# A nanobody on the loop-and-helix face of a LytTR-type domain

## The surface the binder covers

The surface covered here belongs to an HTH LytTR-type domain-containing protein from Spirosomataceae; the sequence used may be one domain of a longer chain. LytTR domains are typically DNA-binding modules of bacterial regulators. The binder is a nanobody, and it lies over a loop-rich patch flanked by a helix and the chain's tail. No binding has been measured: the structures are modelled, and every effect on binding is a computed judgement, drawn from how a structure prediction model rates the interface.

Target: MKTTPNFSKLHVPVKIGSRMKVFPNQILMLKADQNYTHVFLKNGSKILSSTTMGTIEKRLEGNDFFRVNRSTVINTRHIIKTGTKNLEIQTTKTDKPVLVKISRRRTKPFLAFTNLNN

Starting nanobody: QVQLQESGGGLVQAGGSLRLSCAASGRTFNILTMGWFRQAPGKEREFVAAINRINGDTYDADSVKGRFAISRDNAKNTVYLQMNSLKPEDTAVYYCAATDSARGIGRAESYAYWGQGTQVTVSS

Predicted starting complex, target first:
């Protein structure tokens, strides 16, 4: 019996700026700032990239990232608590989790996304 | 506001297999972790296995590692516990549990919702 027909992209670094690549599991979330993107990393670092959030989001396809509203993409592997209209994301820099809201238009897509990750 | 219903328990000979199911209903959007605990007579409720419904990560107690496997079907709001190579020591009431958190998944007090339990009896 063959063991694996599926792909894993967990160890392929993704370009998040002109000279910077990171492994997807090191990214907590992306926040848009006009045409710039704040990339929040697991180690507590925050990188400001001149690459748009939409472009970085496309590069992260297949890595369990989900856009929760027009300005925020989260790594769903780092969700530590779920609420009615919000999520909490683990940060390693402080004990305080980051609260992220899911916009009304993104709630149904989020439910569909979690079913697809089965 | 979340209801959990277990099924699949019963009597089985040692070395046999069973598959438990737990169906969740109600406001299941808030459920991040679903899992199984068991309680044998005269013993405390102990953790068996859990799964993160969003990322699919699974967690097993050492006592069942390699013999039990937890899985999910999010479209049905259901988790399964496949129990193989069953031993008389696995005899217990098995409870499905659910919570909105990924913290403390091995502790019963971390779970807000509980099923009624299903009896598993493993005979020699």
């Amino acid at each position: 019996m063959k063991t694996t027909p599926n792909f894993s992209k967990l160890h392929v670094p993704v370009k998040i700026g002109s000279r910077m690549k990171v492994f997807p599991n090191q990214i907590l979330m992306l926040k848009a700032d006009q045409n710039y993107t704040h990339v929040f990393l697991k180690n507590g670092s925050k990188i400001l990239s001149s690459t748009t959030m939409g472009t970085i989001e496309k590069r992260l396809e297949g890595n369990d990232f989900f856009r929760v509203n027009r300005s925020t993409v989260i790594n769903t592997r780092h969700i530590i608590k779920t609420g009615t209209k919000n999520l909490e994301i683990q940060t390693t820099k402080t004990d305080k989790p980051v609260l992220v809201k899911i916009s009304r238009r993104r709630t149904k897509p989020f439910l569909a996304f979690t079913n697809l990750n089965n | 506001q979340v209801q959990l219903q277990e099924s699949g328990g019963g009597l089985v000979q040692a070395g046999g297999s069973l598959r438990l199911s737990c169906a969740a209903s109600g406001r299941t959007f808030n459920i991040l972790t679903m899992g199984w605990f068991r309680q044998a007579p005269g013993k405390e409720r102990e953790f068996v296995a859990a799964i993160n419904r969003i990322n699919g990560d699974t967690y097993d107690a050492d006592s069942v590692k390699g013999r039990f496997a937890i899985s999910r079907d999010n479209a049905k709001n259901t988790v399964y516990l496949q129990m193989n190579s069953l031993k008389p020591e696995d005899t217990a009431v098995y409870y499905c549990a659910a919570t909105d958190s990924a913290r403390g998944i091995g502790r019963a007090e971390s779970y807000a919702y509980w099923g009624q339990g299903t009896q598993v009896t493993v005979s020699s």

Residues are numbered sequentially along each chain, so the nanobody numbers follow no antibody scheme.

On the target, the central stretch runs from T76 to T84. Beside it lie helix residues F110, L111 and T114 and tail residues N115 to N118. In the starting design, CDR1 residues F29, N30 and L32 reach T84, the helix and the I80–T82 stretch. In CDR2, I54 packs on I79 and T114, while D57 forms a salt bridge with R77. In CDR3, D100 and A102 pair backbone to backbone with T82 and I80. This design is the first reference.

## CDR1 and CDR2 over the central stretch

The I31L mutant ranks far lower than the reference, which stays unchanged. I31, in CDR1, only grazes the target's T82, and with leucine the model finds no placement it trusts. The two side chains are similarly greasy, so the contacts do not explain the size of the drop.

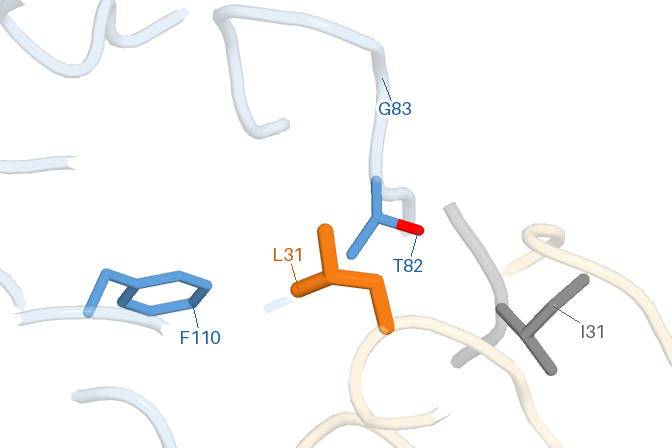
Close-up of I31L laid onto the earlier design's pose, with the old side chain in gray, the new one in orange and target residues T82, G83 and F110 in blue. These views use one predicted model apiece and draw its polar contacts as dashes; a bond that most other predictions lack is treated as absent in the text.

L32N+I54P is predicted to bind far more weakly, and the reference stands. L32 packs on I80 and T82 of the target, I54 on I79 and T114; the double mutant has no reliable pose. Asparagine is a polar replacement in a greasy contact, which may contribute, but the pair does not show which substitution does the damage.

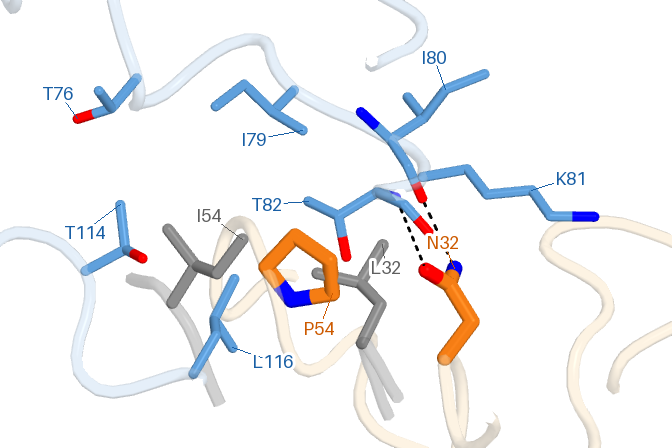
Close-up of L32N and I54P near target residues T76, I79, I80, K81, T82, T114 and L116.

N30I+R103Y ranks level with the reference and is not carried forward. The backbone of residue 30 keeps its hydrogen bond to T82, but isoleucine loses the asparagine side chain's bond to the backbone of T84 and its packing on G83. In CDR3, Y103 packs on I80, where R103 makes only slight contact with I80 and Q90. The binder's N74 also gains packing on L116. These gains and losses may roughly cancel.

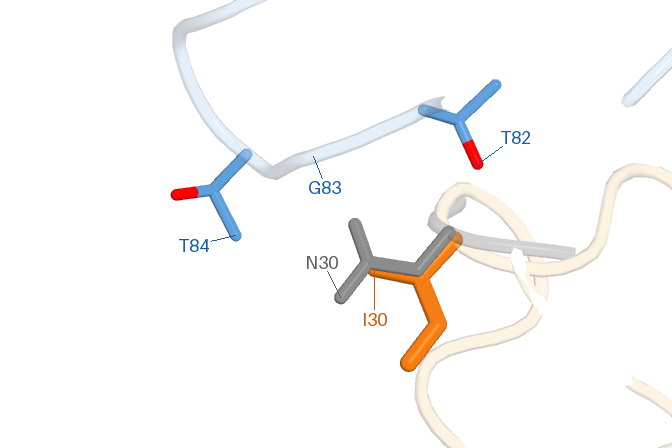
Close-up of N30I near target residues T82, G83 and T84.

With I31Q+I54R, the predicted ranking falls far below the reference, which is kept. I31 has little contact to lose, whereas I54 packs on I79 and T114. No dependable pose comes back for the pair. Both changes put polar groups in place of greasy ones, a plausible handicap here, though their effects cannot be separated.

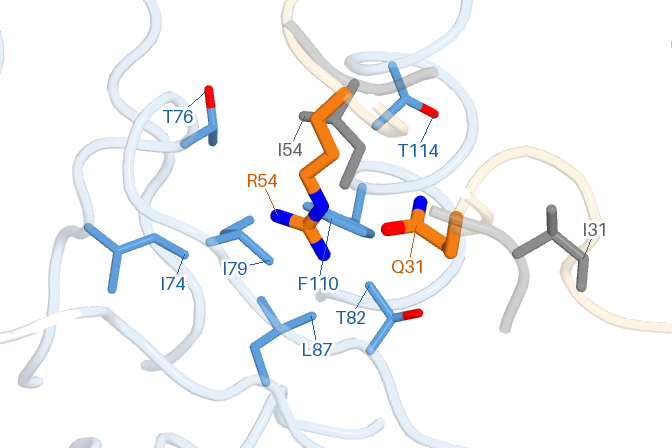
Close-up of I31Q and I54R laid onto the earlier design's pose, near target residues I74, T76, I79, T82, L87, F110 and T114.

N55Y ranks lower than the reference, a plain loss rather than a collapse, and is set aside. In CDR2, N55 packs on R77. Tyrosine packs on both T76 and R77, and its side chain hydrogen-bonds to the backbone of each. R103 also gains packing on I80, while F29 loses T84. On contacts alone this looks richer, so they do not account for the lower rank; the bulk of the ring may carry a cost they do not show.

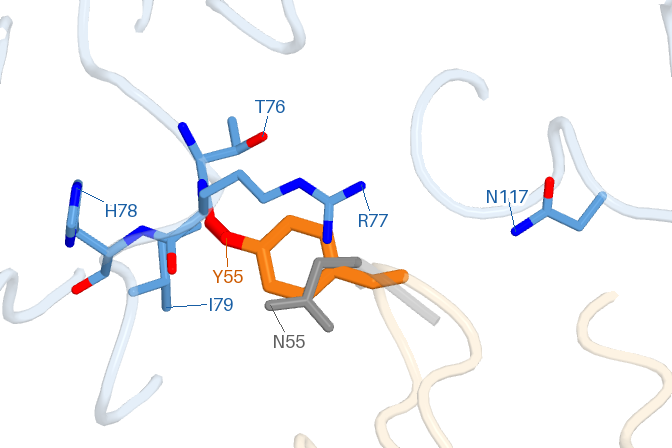
Close-up of N55Y near target residues T76, R77, H78, I79 and N117.

I31A is predicted to bind far more weakly, leaving the reference as it is. Alanine removes most of the side chain, and the model no longer gives a confident placement. Since I31 merely brushes T82, the lost contact seems too small to explain this; the isoleucine may matter more inside the nanobody than against the target.

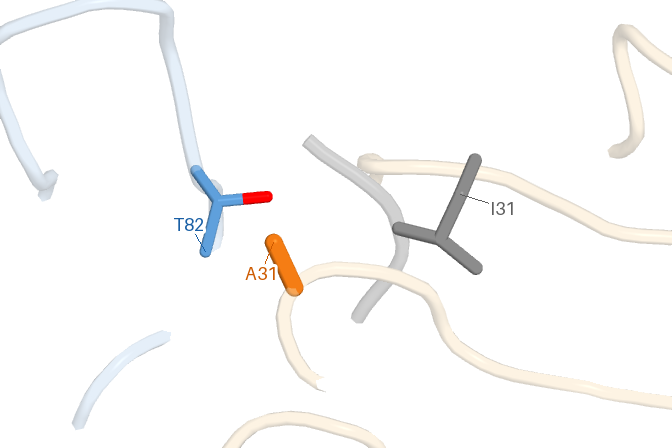
Close-up of I31A laid onto the earlier design's pose, near target residue T82.

## From the front of CDR1 to the base of CDR3

F29S ranks higher than the reference and replaces it, so every later mutant carries S29 unless that position is itself changed. F29 packs on T84, F110 and L111 of the target; S29 keeps only L111. Elsewhere, R103 gains packing on I80. Losing aromatic contact does not obviously favor binding, but a small polar side chain may suit this exposed edge better.

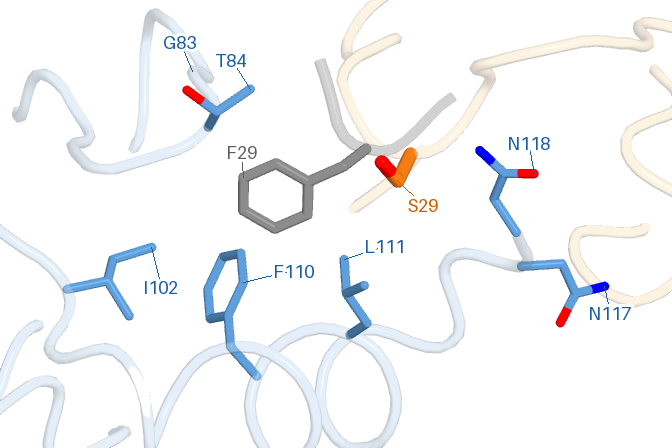
Close-up of F29S near target residues G83, T84, I102, F110, L111, N117 and N118.

I105V ranks about even with the new reference, which is retained. Residue 105, in CDR3, has no steady contact with the target before or after. Trading one greasy side chain for a slightly smaller one away from the interface would be expected to change little.

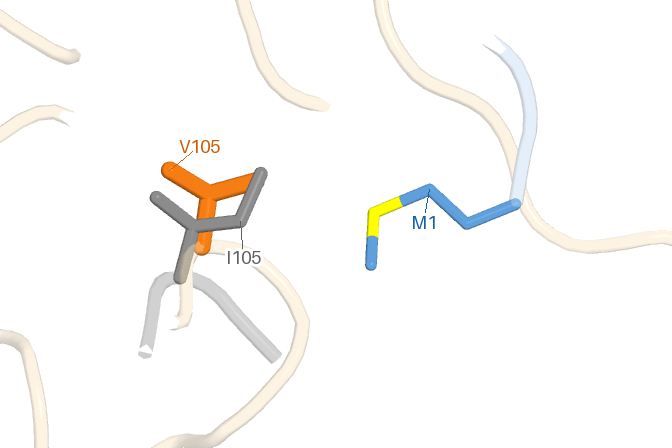
Close-up of I105V near target residue M1.

I31K ranks far below the reference and is dropped. Against this reference, I31 lightly touches T82 and L116. Lysine brings length and a positive charge, and the predicted pose loses its certainty. A charge is a poor match for a greasy position, which may be part of the reason.

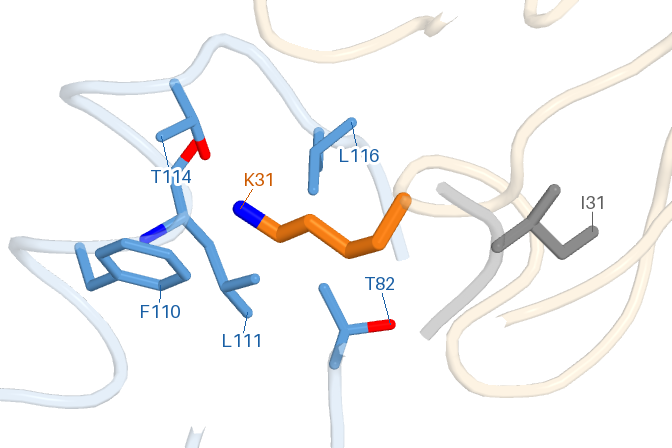
Close-up of I31K laid onto the earlier design's pose, near target residues T82, F110, L111, T114 and L116.

## CDR2 and CDR3 on either side of the central stretch

I54T+D100L is predicted to bind far more weakly, and the reference remains. I54 now packs on T76, I79, T114 and L116 of the target. D100 packs on K81 and hydrogen-bonds through its backbone to T82. None of this survives in a pose the model trusts. Leucine cannot offer K81 a negative charge, and threonine is less greasy than isoleucine, but the shared result assigns no blame.

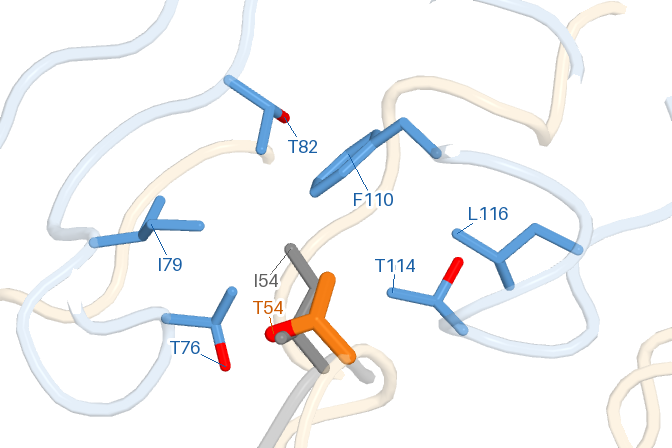
Close-up of I54T near target residues T76, I79, T82, F110, T114 and L116.

I31W+Y59R ranks lower, though not drastically, and the reference holds. W31 still skims T82 but no longer L116. In CDR2, Y59 packs on M1 of the target, while R59 finds no steady partner. N74 also loses its side-chain hydrogen bond to the backbone of N115. The thinner set of contacts fits the result, without showing which substitution matters more.

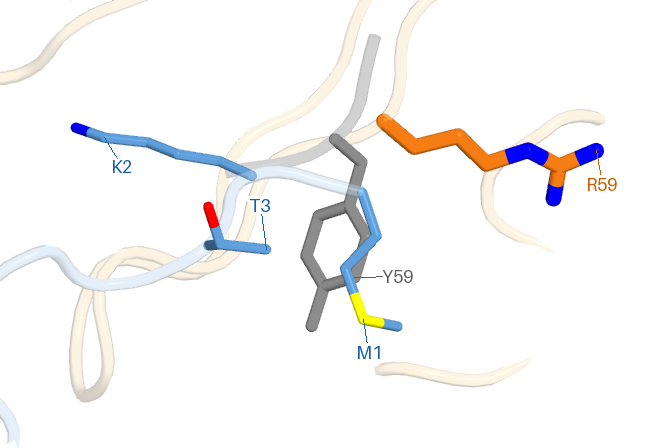
Close-up of Y59R near target residues M1, K2 and T3.

L32N, tested alone, ranks far lower, and the reference is unchanged. L32 packs on I79, I80 and T82; with asparagine there, no pose is convincing. A polar side chain is likely a poor substitute for leucine against the two isoleucines.

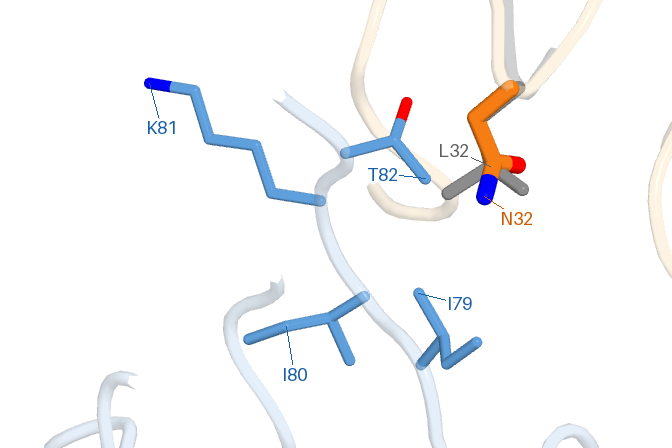
Close-up of L32N near target residues I79, I80, K81 and T82.

A102Y+R103M ranks far below the reference, which is kept. A102 packs on I80 and pairs with it backbone to backbone; R103 packs on I80 and forms a salt bridge with E88. The model cannot place the double mutant with confidence. Methionine has no charge to offer E88 and tyrosine is much larger than alanine, so either could contribute.

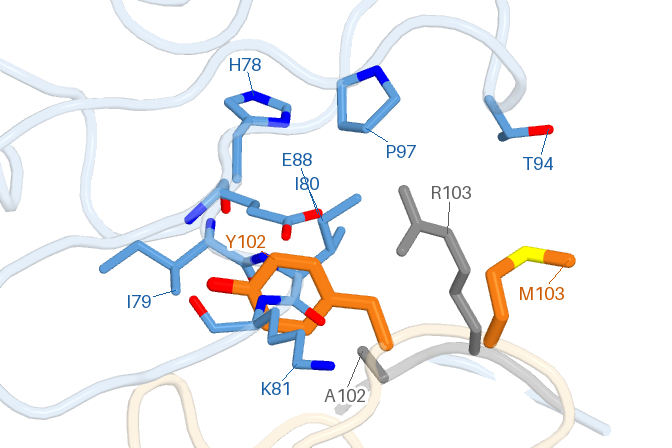
Close-up of A102Y and R103M laid onto the earlier design's pose, near target residues H78, I79, I80, K81, E88, T94 and P97.

I54L+D100W is likewise predicted to bind far more weakly, and it is not adopted. The contacts at stake are I54 with T76, I79, T114 and L116, and D100 with K81 and T82. Again the pose is unreliable. Tryptophan lacks aspartate's charge beside K81, one possible cause, but the effect of I54L remains hidden within the pair.

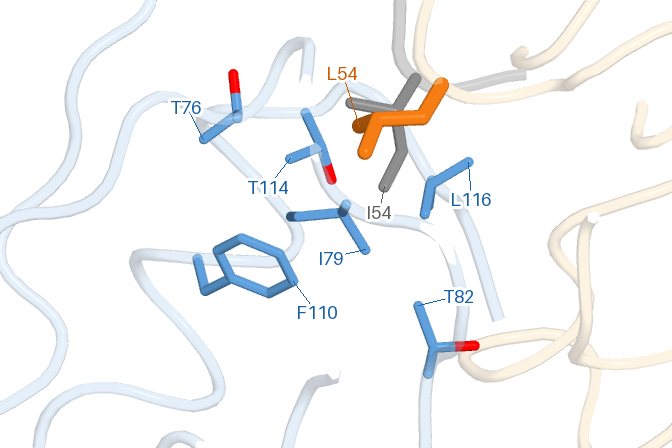
Close-up of I54L near target residues T76, I79, T82, F110, T114 and L116.

## The CDR1 tip and the target's tail

T28S+N30L ranks higher than the reference and takes its place, joining F29S. T28 only brushes N118. S28 hydrogen-bonds through its side chain to the backbone of N117 and through its own backbone to N118. L30 keeps the backbone bond to T82 and packs on T84 as well as G83. S29 gains hydrogen bonds to N118, and N77 gains one to the backbone of N117. The added tail contacts may explain the gain, but the two substitutions share the credit.

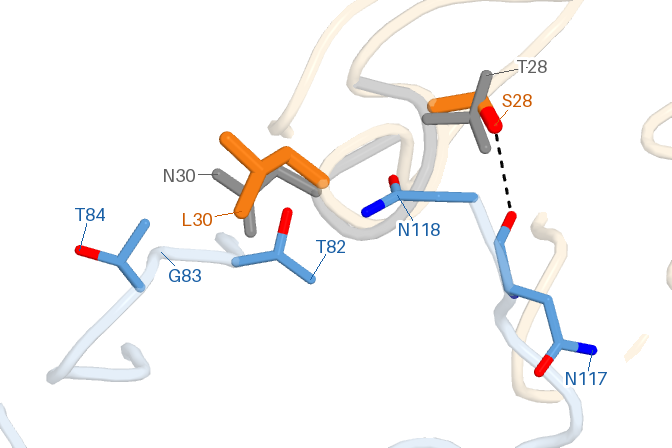
Close-up of T28S and N30L near target residues T82, G83, T84, N117 and N118.

S29T+R103F ranks far lower than this reference, which is retained. T29 packs on L111 and N117 but loses both hydrogen bonds to N118. F103 still packs on I80 but gives up the salt bridge with E88. S28 and D100 each lose a backbone hydrogen bond, to N118 and T82 respectively, while N74 gains one to the backbone of T114. The lost polar contacts and charge pairing fit the drop, with the shares of the two substitutions unresolved.

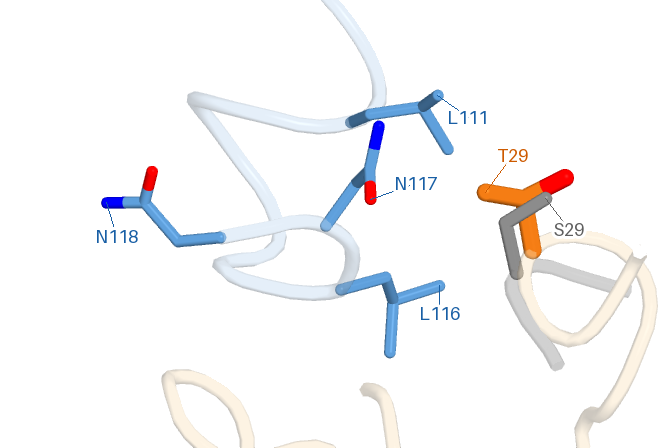
Close-up of S29T near target residues L111, L116, N117 and N118.

## The final design

The best design carries T28S, F29S and N30L, and it ranks far higher than the starting nanobody, with a confidently predicted interface.

Final nanobody: QVQLQESGGGLVQAGGSLRLSCAASGRSSLILTMGWFRQAPGKEREFVAAINRINGDTYDADSVKGRFAISRDNAKNTVYLQMNSLKPEDTAVYYCAATDSARGIGRAESYAYWGQGTQVTVSS

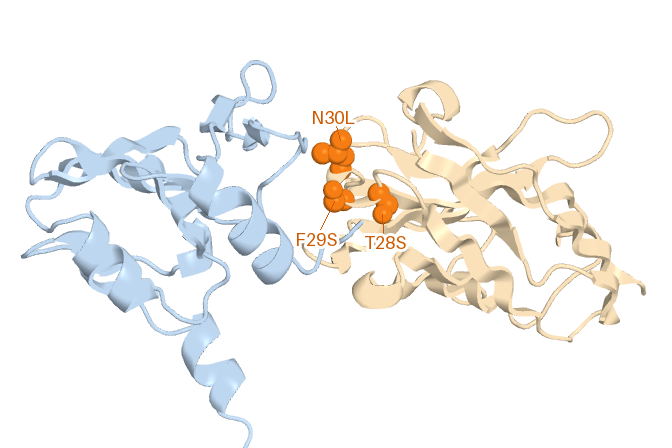
The whole final complex, with the target in pale blue, the binder in pale orange and the side chains that differ from the start as orange spheres.

## What this target wants from a binder

The predictions favor a greasy center with polar contacts around it. At position 32, leucine suits I79, I80 and T82, and asparagine alone is enough to lose the pose. Position 31 favors isoleucine: leucine, alanine and lysine each fail alone, despite its slight contact with the target. Isoleucine at 54 looks worth keeping over T76, I79, T114 and L116, though its replacements were only tried in pairs.

Along the tail, the predictions favor small serines at 28 and 29, which hydrogen-bond to N117 and N118. F29S helps alone; T28S is supported only together with N30L. Leucine at 30 packs on G83 and T84, whereas isoleucine there, paired with R103Y, brings no gain.

Charge appears useful at the rim: D57 pairs with R77, D100 with K81 and R103 with E88. D57 was never varied, and the evidence at 100 and 103 comes from pairs, so these are cautious preferences. The same caution applies to keeping the small A102 beside I80. At 55, asparagine is favored over tyrosine, a reminder that more contacts need not mean a better predicted binder. Position 105, away from the target, tolerates valine.